Engineer: The target is indole-3-glycerol phosphate synthase (trpC) from Aeropyrum pernix: MRDSFLQKAIASAKDRTSLLEEIAGNCSPKPGRPSLSSSIREWVYRVGGAVIAEYKRCSPSAGAISTLDPVSYVQATRDASAAYSVLTEPNWFCGSIELIPYFARYKPVLAKDFIVSETQIRIAACMGASAALLIMEALTPRELQELAAAASRYGVEVLVETPDASHAVEASRLAPGSIIGVNSRDLKTLRVDYEAMLREVSKAREQLPGEVILVAESGIDSPDKALKAFKAGAQAILVGTAFMKNPQLREKILAELLQIP

The starting antibody Fv is: VH: EVQLVQSGAEVKKPGESLKISCKGSGYSFTSYWIEWVRQMPGKGLEWMGEIDPSDSYTKYEKNFKGQVTISADKSISTAYLQWSSLKASDTAMYYCARGTYFDLSPKYAFDIWGQGTLVTVSS VL: EIVLTQSPGTLSLSPGERATLSCRSSQSLYHDDSNTYLHWYQQKPGQAPRLLIYKVSNRDSGIPDRFSGSGSGTDFTLTISRLEPEDFAVYYCMQGTHYPLTFGGGTKVEIK

Co-folded model of the target and the binder:
């Protein structure tokens, strides 16, 4: 059986945890970290939707995506972003836990990595992260529950990334209070299925309580796609490489969210 | 030699069932996707769907979903395309192809193609 | 669904001439990983398609260097620098970025 990218990323994350413990020691989560969920709800109330802007320098299949430094990215995006998603995975995404402080002083930060241990969550919070990503397909149900409980103990919110509505409903049951993501990228094929993602967001919205925040992830590269995701029932969209590559897209999506009646 | 060998041409009547095969050899069959492509007479190529033979994970193009079944038997390195009730409009050439996979740099291209199976459905 | 529009529909040329085939996508073929999964296939009469170019500009193994691909975003080109007798065929582009996978309508390259 061939190893998937996900399997390789999980194995790498386990190895990295020992090094993180050695480097970070017994650090404590920073006090006063803003709430990701509260920021999303504020933007939804004010303009009908929220944007999570992702900072991603590399990807597994393309290598380097952009040379844009964190300071320049924040300057271009902070006024219309509810939060930042910051890649901390170093081997394939060229991320680092040390990137978090550049963003956390301005907005809530989602630490985006292949999280397999509570040590990763604690250290992300030490650097100022408000939330951590849990990938449902990378974890057993028990692991998901345990990591979500650990996140709660550190005052860290959780975004659970899921492939469809049935998993979104299960994730909400396993990790109550979490933010739920629906990803348009198929983790086995790496292809994008935007139309399926819209259908699954709509299905999830119908089956989940209204207070559960839904996030549409990946594949949003136009204002039309952003608006359709919000109309399907997402409260937030997560936009990465498109923002890194196309400043006009950033401005157009943000302008549409900030429309004046 | 890496190859995909398809079952022979079929002549059927509307309403009949049909299962055509695609056998892979010369490579690790479960390490690559199998794609199905239709070519109607005198027309271009249409993607129908795909299967991961290792666990039978499938994706269908929307107009073929529920109209055909894609399956695989990894123990004999064979993928299948199946109709429960053929229509005259199913008359076409059907290709299987290998979806490429390299470690972390997938091509998403179809690098090896079967020879095709001509299916003729007429009364 | 992404529509790939190929032009011209037919290209009538003599051996030795340069062929330029266009493929236009109805929307960007941008993938989250910054790749563009736009591929070119050749199909001779009575034969299965053959992969020529993958990911815009990479020749598949065994494909002669007279075949080259270029483009970005929505506009892509296959170039055959000097046509050989065996190059007279139908050429299809295909995108693999988005479900459903889609092919262009084809360009027939025929002898003048």
């Amino acid at each position: 059986m061939r190893d998937s990218f996900l399997q390789k990323a999980i194995a790498s994350a386990k190895d990295r945890t020992s090094l993180l413990e050695e480097i970070a020691g017994n650090c404590s989560p920073k006090p006063g970290r803003p709430s990701l969920s509260s920021s999303i709800r504020e933007w939804v109330y004010r303009v009908g939707g929220a944007v999570i802007a992702e900072y991603k320098r590399c990807s597994p299949s393309a290598g380097a995506i952009s040379t844009l430094d964190p300071v320049s990215y924040v300057q271009a995006t902070r006024d219309a972003s509810a939060a930042y998603s910051v890649l901390t995975e170093p081997n394939w995404f060229c991320g680092s836990i040390e990137l978090i402080p550049y963003f956390a002083r301005y907005k809530p930060v989602l630490a985006k990595d292949f999280i397999v241990s509570e040590t990763q969550i604690r250290i992300a919070a030490c650097m100022g992260a408000s939330a951590a990503l849990l990938i449902m397909e990378a974890l057993t149900p028990r692991e998901l529950q345990e990591l979500a409980a650990a996140a709660s103990r550190y005052g860290v919110e959780v975004l659970v990334e899921t492939p469809d509505a049935s998993h979104a409903v299960e994730a909400s049951r396993l990790a109550p209070g979490s933010i739920i993501g629906v990803n348009s990228r198929d983790l086995k094929t790496l292809r994008v299925d935007y139309e399926a993602m819209l259908r699954e967001v709509s299905k999830a919205r119908e089956q989940l309580p209204g207070e559960v925040i839904l996030v549409a992830e990946s594949g949003i590269d136009s204002p039309d796609k952003a608006l359709k995701a919000f109309k399907a029932g997402a409260q937030a969209i997560l936009v990465g490489t498109a923002f890194m590559k196309n400043p006009q897209l950033r401005e157009k999506i943000l302008a549409e969210l900030l429309q004046i009646p | 030699e890496v190859q995909l060998v398809q079952s022979g041409a079929e002549v059927k009547k509307p309403g009949e069932s049909l299962k055509i095969s695609c056998k892979g050899s010369g490579y690790s069959f479960t390490s690559y996707w199998i794609e199905w492509v239709r070519q109607m007479p005198g027309k271009g190529l249409e993607w129908m769907g795909e299967i991961d033979p290792s666990d039978s994970y499938t994706k269908y193009e929307k107009n073929f979903k529920g109209q055909v079944t894609i399956s695989a038997d990894k123990s004999i390195s064979t993928a299948y395309l199946q109709w429960s009730s053929l229509k005259a409009s199913d008359t076409a050439m059907y290709y299987c192809a290998r979806g490429t996979y390299f470690d972390l740099s997938p091509k998403y291209a179809f690098d090896i193609w079967g020879q095709g199976t001509l299916v003729t459905v007429s009364s | 669904e992404i529509v790939l529009t190929q032009s011209p529909g037919t290209l009538s040329l003599s051996p030795g001439e340069r062929a330029t085939l266009s493929c236009r996508s109805s929307q960007s073929l941008y993938h989250d990983d910054s790749n563009t999964y736009l591929h070119w296939y050749q199909q001779k009469p009575g034969q299965a398609p053959r992969l020529l170019i993958y990911k815009v500009s990479n020749r598949d193994s065994g494909i002669p260097d007279r075949f080259s691909g270029s483009g970005s975003g929505t506009d892509f080109t296959l170039t055959i620098s000097r046509l050989e007798p065996e190059d007279f065929a139908v050429y299809y582009c295909m995108q693999g970025t988005h479900y459903p996978l889609t092919f262009g309508g084809g360009t027939k390259v025929e002898i003048k």

Where is the site?

Analyst: Mostly on target loops, including M1 and R2, K56 to I65, and R185 to D193, with helical residues such as F5, K8 and K245. Numbering is sequential along each chain. All structures and binding effects here come from computation, not measurement.

Engineer: The first round is light-chain Y30L, in CDR-L1.

Analyst: The start has no reliable pose, so the tyrosine's contacts are unknown. Leucine scores just as poorly and leaves the pose unresolved.

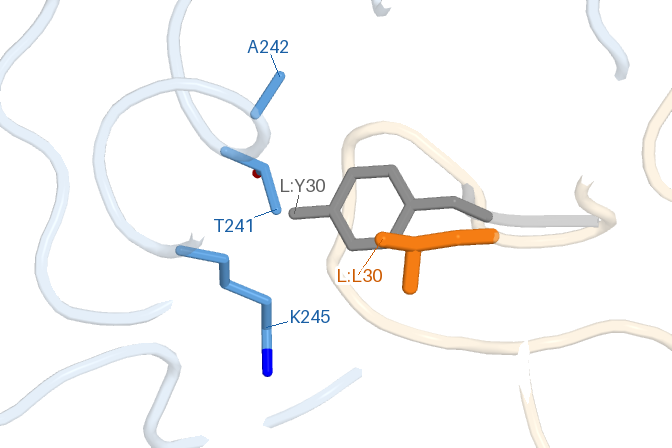
Light-chain Y30L near target T241, A242 and K245, with the old side chain gray, the new orange and the target blue. The close-ups each come from a single predicted structure, whose polar contacts are dashed; the description keeps to bonds found in a majority of the models.

Engineer: What about heavy-chain W33Y/F102W, in CDR-H1 and CDR-H3?

Analyst: It scores as low as the start. Exchanging these aromatics yields no dependable contacts to interpret.

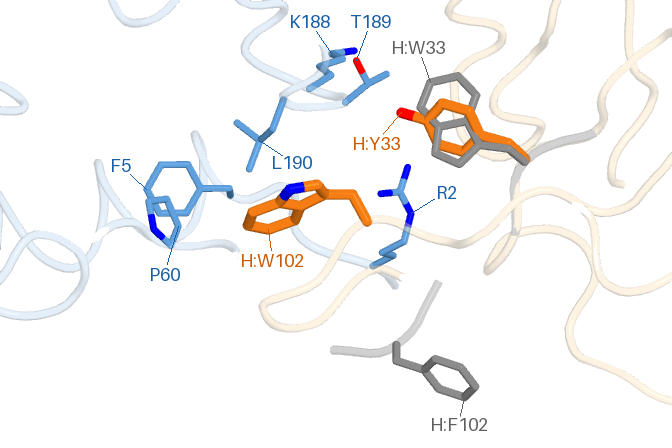
Heavy-chain W33Y/F102W near target R2, F5 and K188, with the old binder overlaid on the new pose.

Engineer: And heavy-chain F102Y with light-chain Y30V/G96S?

Analyst: Again it scores no higher, and its placement is uncertain. The start remains the current lead.

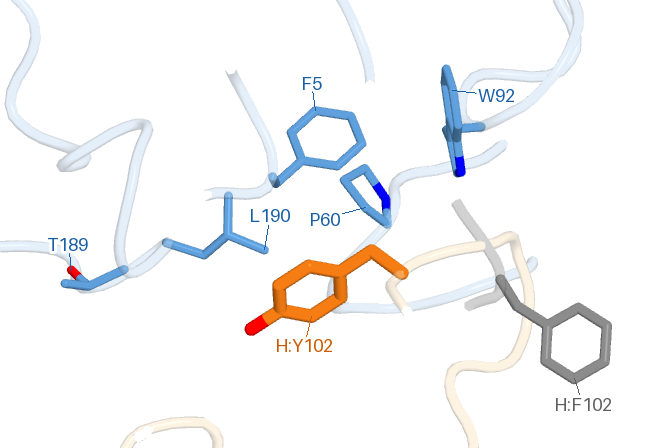
Heavy-chain F102Y near target F5, P60 and W92, with the old binder overlaid on the new pose.

Engineer: Next is light-chain Y30V/H31F/T97Y, spanning CDR-L1 and CDR-L3.

Analyst: This scores far above the start and becomes the current lead, with a credible pose. Light-chain Y97 hydrogen-bonds to target R185, rests against target V192 and pairs backbones with it. Light-chain F31 grazes target T241 and K245, while V30 has no stable partner. The tyrosine plausibly anchors CDR-L3, though no variant isolates it.

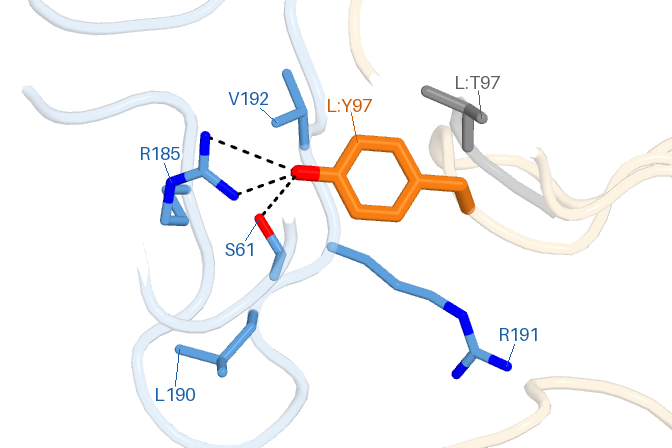
Light-chain T97Y beside target R185, R191 and V192.

Engineer: How does heavy-chain Y57W/Y108W fare?

Analyst: Y57, in CDR-H2, hydrogen-bonds to target D186 and lies against it and K188. Y108, in CDR-H3, bonds to the target's T189 backbone and packs against T189 and R191. The pair scores far below the current lead, and the pose becomes unreliable. Tryptophan is bulkier and lacks the hydroxyl, so it may fit poorly at either position or both.

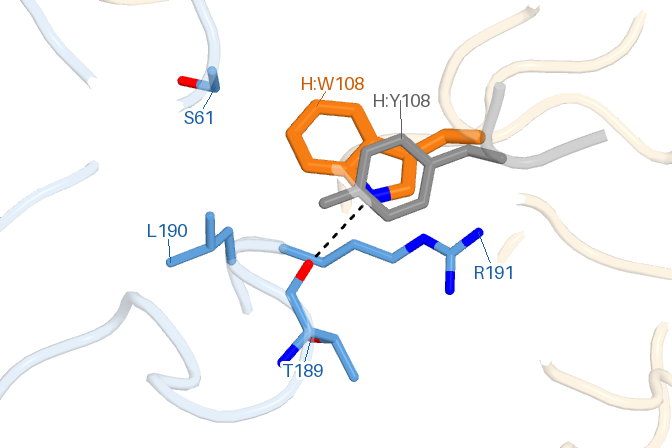
Heavy-chain Y108W near target S61, T189 and R191.

Engineer: Then heavy-chain S54D/F102W?

Analyst: S54 has no consistent contact, and F102 leans on target R2. The result scores above the current lead and replaces it. Heavy-chain W102 reaches target R2, S4 and K8, and D54 brushes target M1 and R2, although light-chain N35 loses its bond to the target's S61 backbone. The broader ring, an acid near arginine, or both may help.

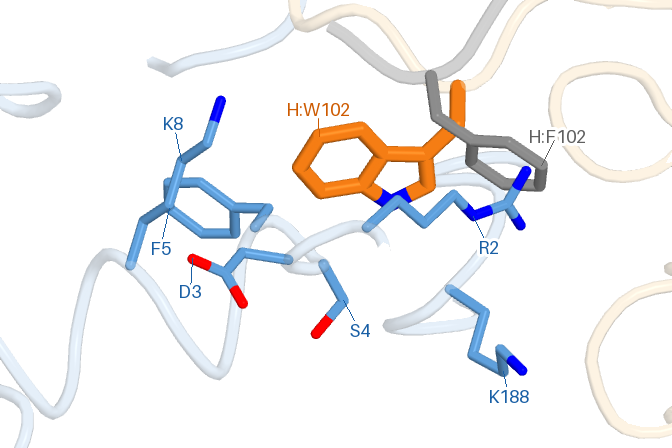
Heavy-chain F102W among target R2, S4, F5 and K8.

Engineer: What about heavy-chain S31D with light-chain V30E/D33E/S34G?

Analyst: Heavy-chain S31 grazes target R2. On the light chain, V30 is free, D33 skims target I65 and K245, and S34 skims target A62. The variant scores about level and is not kept. Light-chain E33 forms salt bridges with target K56 and R185 and hydrogen bonds with S59 and S61, while heavy-chain D31 bonds to the target's M1 backbone. But heavy-chain T30, D52 and W102 lose contacts with target R2, perhaps cancelling the gains.

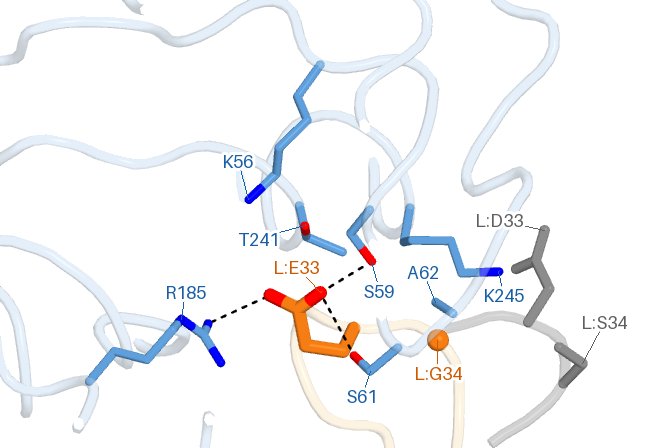
Light-chain D33E/S34G near target K56, S59, S61 and R185, with the old binder overlaid on the new pose.

Engineer: And heavy-chain L104S with light-chain D33E/S34G?

Analyst: L104 sits against target F5 and W92, and the light-chain pair has the same faint contacts as before. This scores about the same, so the current lead stays. Heavy-chain S104 makes only glancing contacts, and light-chain E33 lies against target K245. Hydrogen bonds come and go elsewhere, and the leucine's packing seems dispensable in this setting.

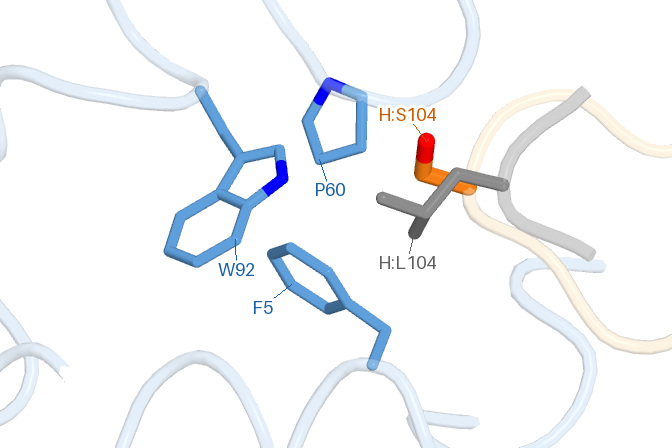
Heavy-chain L104S beside target F5, P60 and W92.

Engineer: Next comes light-chain F31Y/D33E/D60F.

Analyst: F31 just reaches target T241, D33 skims target I65 and K245, and D60, in CDR-L2, has no regular partner. The set scores slightly above the current lead and is carried forward. Light-chain Y31 hydrogen-bonds to target S59 and packs against A62, while light-chain E33 and F60 make no lasting contact. Heavy-chain W102 trades target R2 for F5, P60 and L190, a nonpolar patch suited to its ring. Either change might explain the small gain.

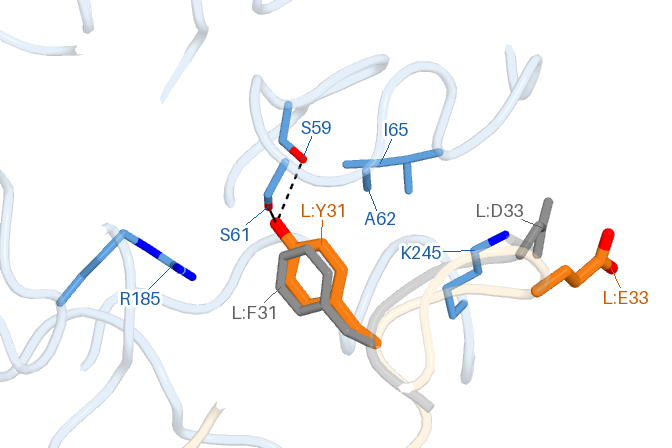
Light-chain F31Y/D33E near target S59, A62, I65 and K245.

Engineer: What does light-chain Y31H do alone?

Analyst: It replaces the tyrosine touching target S59 and A62, and scores about even, so it is dropped. Histidine lightly meets target D221, T241 and K245. That suggests the bond to target S59 matters little, or that contacts gained elsewhere compensate.

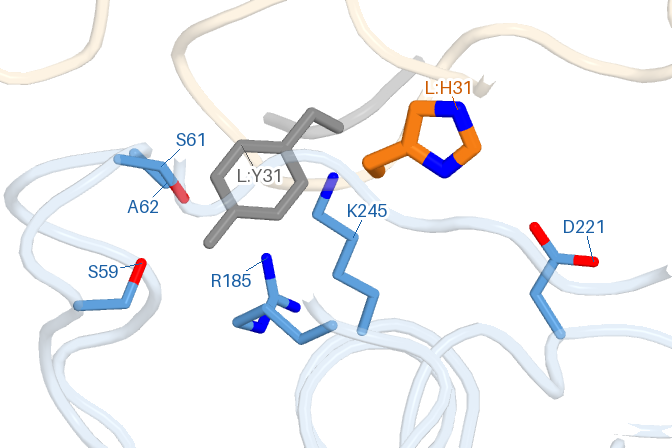
Light-chain Y31H near target S59, A62, D221 and K245.

Engineer: How about heavy-chain S31D/S56D?

Analyst: S31 grazes target R2, and S56 has no settled contact. This pair scores above the current lead and is adopted. The aspartates add no contacts, so the pose does not explain the gain. Longer-range attraction to this basic site is one possibility.

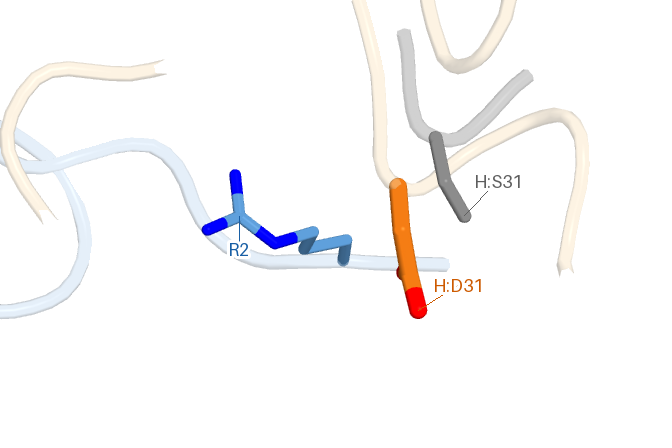
Heavy-chain S31D beside target R2.

Engineer: And heavy-chain L104E/Y108D?

Analyst: L104 now only brushes target R2, while Y108 packs against target S61 and R191 and bonds to the T189 backbone. The variant scores far below the current lead, with no trustworthy pose. Losing the ring or burying charge could be responsible. Both steep drops so far replace heavy-chain Y108, though never alone.

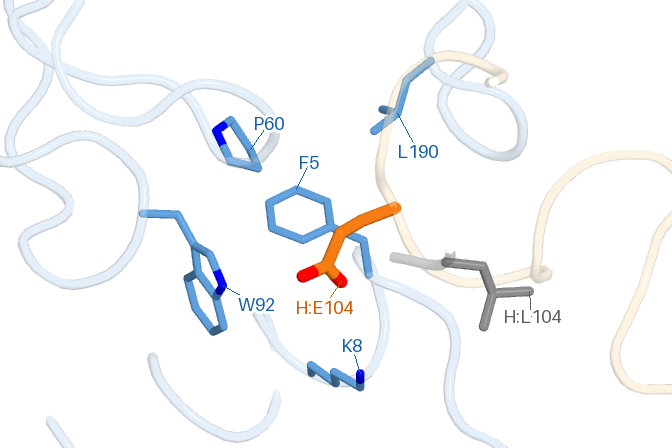
Heavy-chain L104E near target F5, K8, P60 and W92, with the old binder overlaid on the new pose.

Engineer: What happens with light-chain Y31F?

Analyst: In the current lead, Y31 loosely touches target S61, A62, R185, T241 and K245. Phenylalanine scores roughly the same and is not retained. It settles against target D221, A242 and K245, with a backbone hydrogen bond to K245, while heavy-chain D103 loses its salt bridge to target K8. The hydroxyl appears optional.

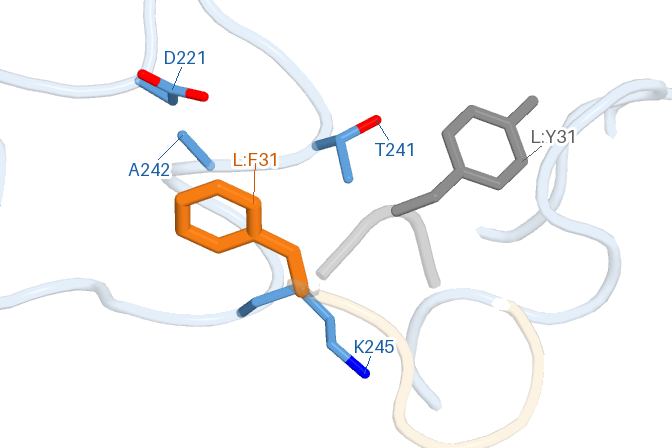
Light-chain Y31F near target D221, A242 and K245, with the old binder overlaid on the new pose.

Engineer: And light-chain V30E?

Analyst: V30 makes marginal contact with target K245. The mutation scores about level, leaving the current lead in place. Glutamate gains a backbone hydrogen bond to that lysine but no salt bridge, so its charge probably contributes little.

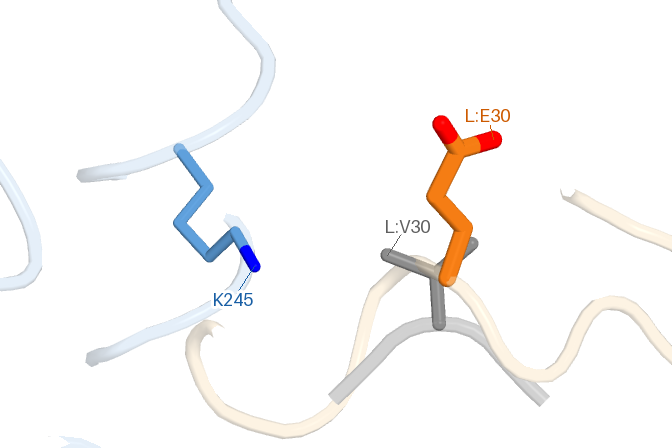
Light-chain V30E beside target K245.

Engineer: Next is heavy-chain K107E with light-chain Y31F.

Analyst: K107 hydrogen-bonds to the target's S61 backbone, and Y31 has those same loose contacts. Together the mutations score slightly above the current lead and are kept. Heavy-chain E107 has no stable partner, light-chain F31 rests on target D221, and light-chain N35 regains its bond to target S61. Since Y31F alone is neutral, the charge reversal likely helps, perhaps by easing repulsion from the basic target surface.

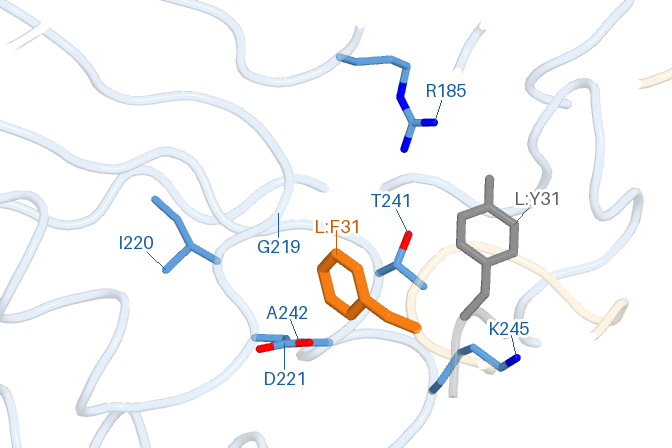
Light-chain Y31F near target R185, D221 and K245.

Engineer: What about light-chain L29F/S34G?

Analyst: L29 has no persistent contact, and S34 bonds to the target's A62 backbone. The pair scores above the current lead and takes its place. Light-chain F29 stays unengaged and G34 skims target A62 and K245, but light-chain E33 gains a salt bridge to target K56. Glycine may let the loop position that acid, though S34G also appears in two level rounds and L29F could contribute.

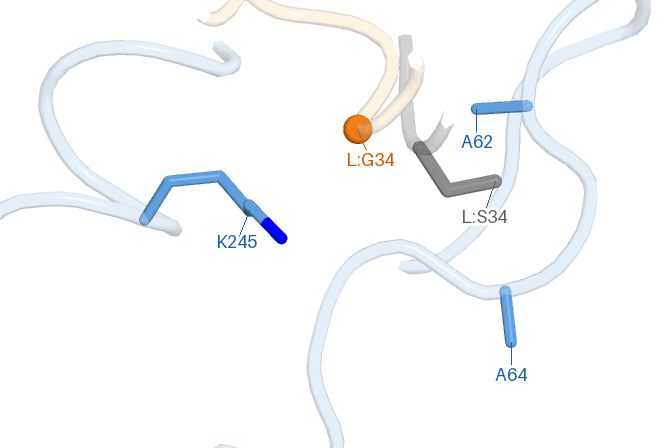
Light-chain S34G near target A62, A64 and K245.

Engineer: Which design is best overall?

Analyst: That one, which scores far above the start and has a confidently predicted interface. It carries heavy-chain S31D/S54D/S56D/F102W/K107E and light-chain L29F/Y30V/H31F/D33E/S34G/D60F/T97Y.

Its sequence is: VH: EVQLVQSGAEVKKPGESLKISCKGSGYSFTDYWIEWVRQMPGKGLEWMGEIDPDDDYTKYEKNFKGQVTISADKSISTAYLQWSSLKASDTAMYYCARGTYWDLSPEYAFDIWGQGTLVTVSS VL: EIVLTQSPGTLSLSPGERATLSCRSSQSFVFDEGNTYLHWYQQKPGQAPRLLIYKVSNRFSGIPDRFSGSGSGTDFTLTISRLEPEDFAVYYCMQGYHYPLTFGGGTKVEIK

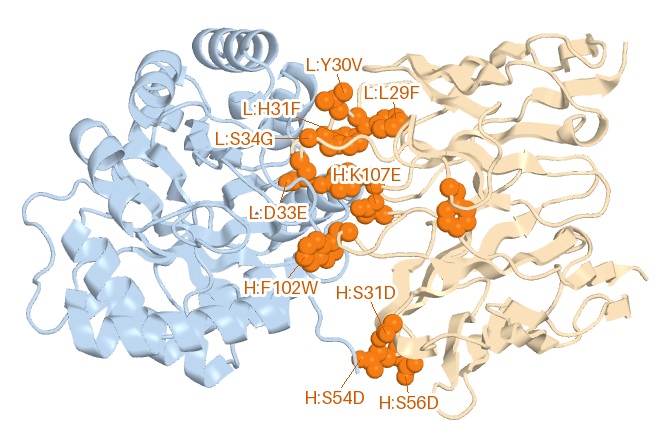
The final complex, with the target pale blue, the binder pale orange and side chains that differ from the start as orange spheres.

Engineer: So what does this target want from a binder?

Analyst: The predictions favor tyrosines along the target's R185 to D193 loop, where they both pack and hydrogen-bond. Light-chain Y97 and Y99 pair backbones with target V192, heavy-chain Y57 engages target D186, and heavy-chain Y108 holds target T189 and R191. A large aromatic, heavy-chain W102, covers target F5, P60 and L190.

They also favor acids facing the basic residues. Heavy-chain E50 pairs with target R191, heavy-chain D52 and D55 with target K188, heavy-chain D103 with target R2 and K8, and light-chain E33 with target K56 and R185, possibly helped by the neighboring glycine. Peripheral heavy-chain acids seem useful too, while light-chain position 31 tolerates phenylalanine, tyrosine or histidine.

The predictions disfavor enlarging heavy-chain Y57 and Y108 to tryptophan together, or making heavy-chain 104 and 108 both acidic. Predicted binding is best when those tyrosines stay and negative charge is added around them.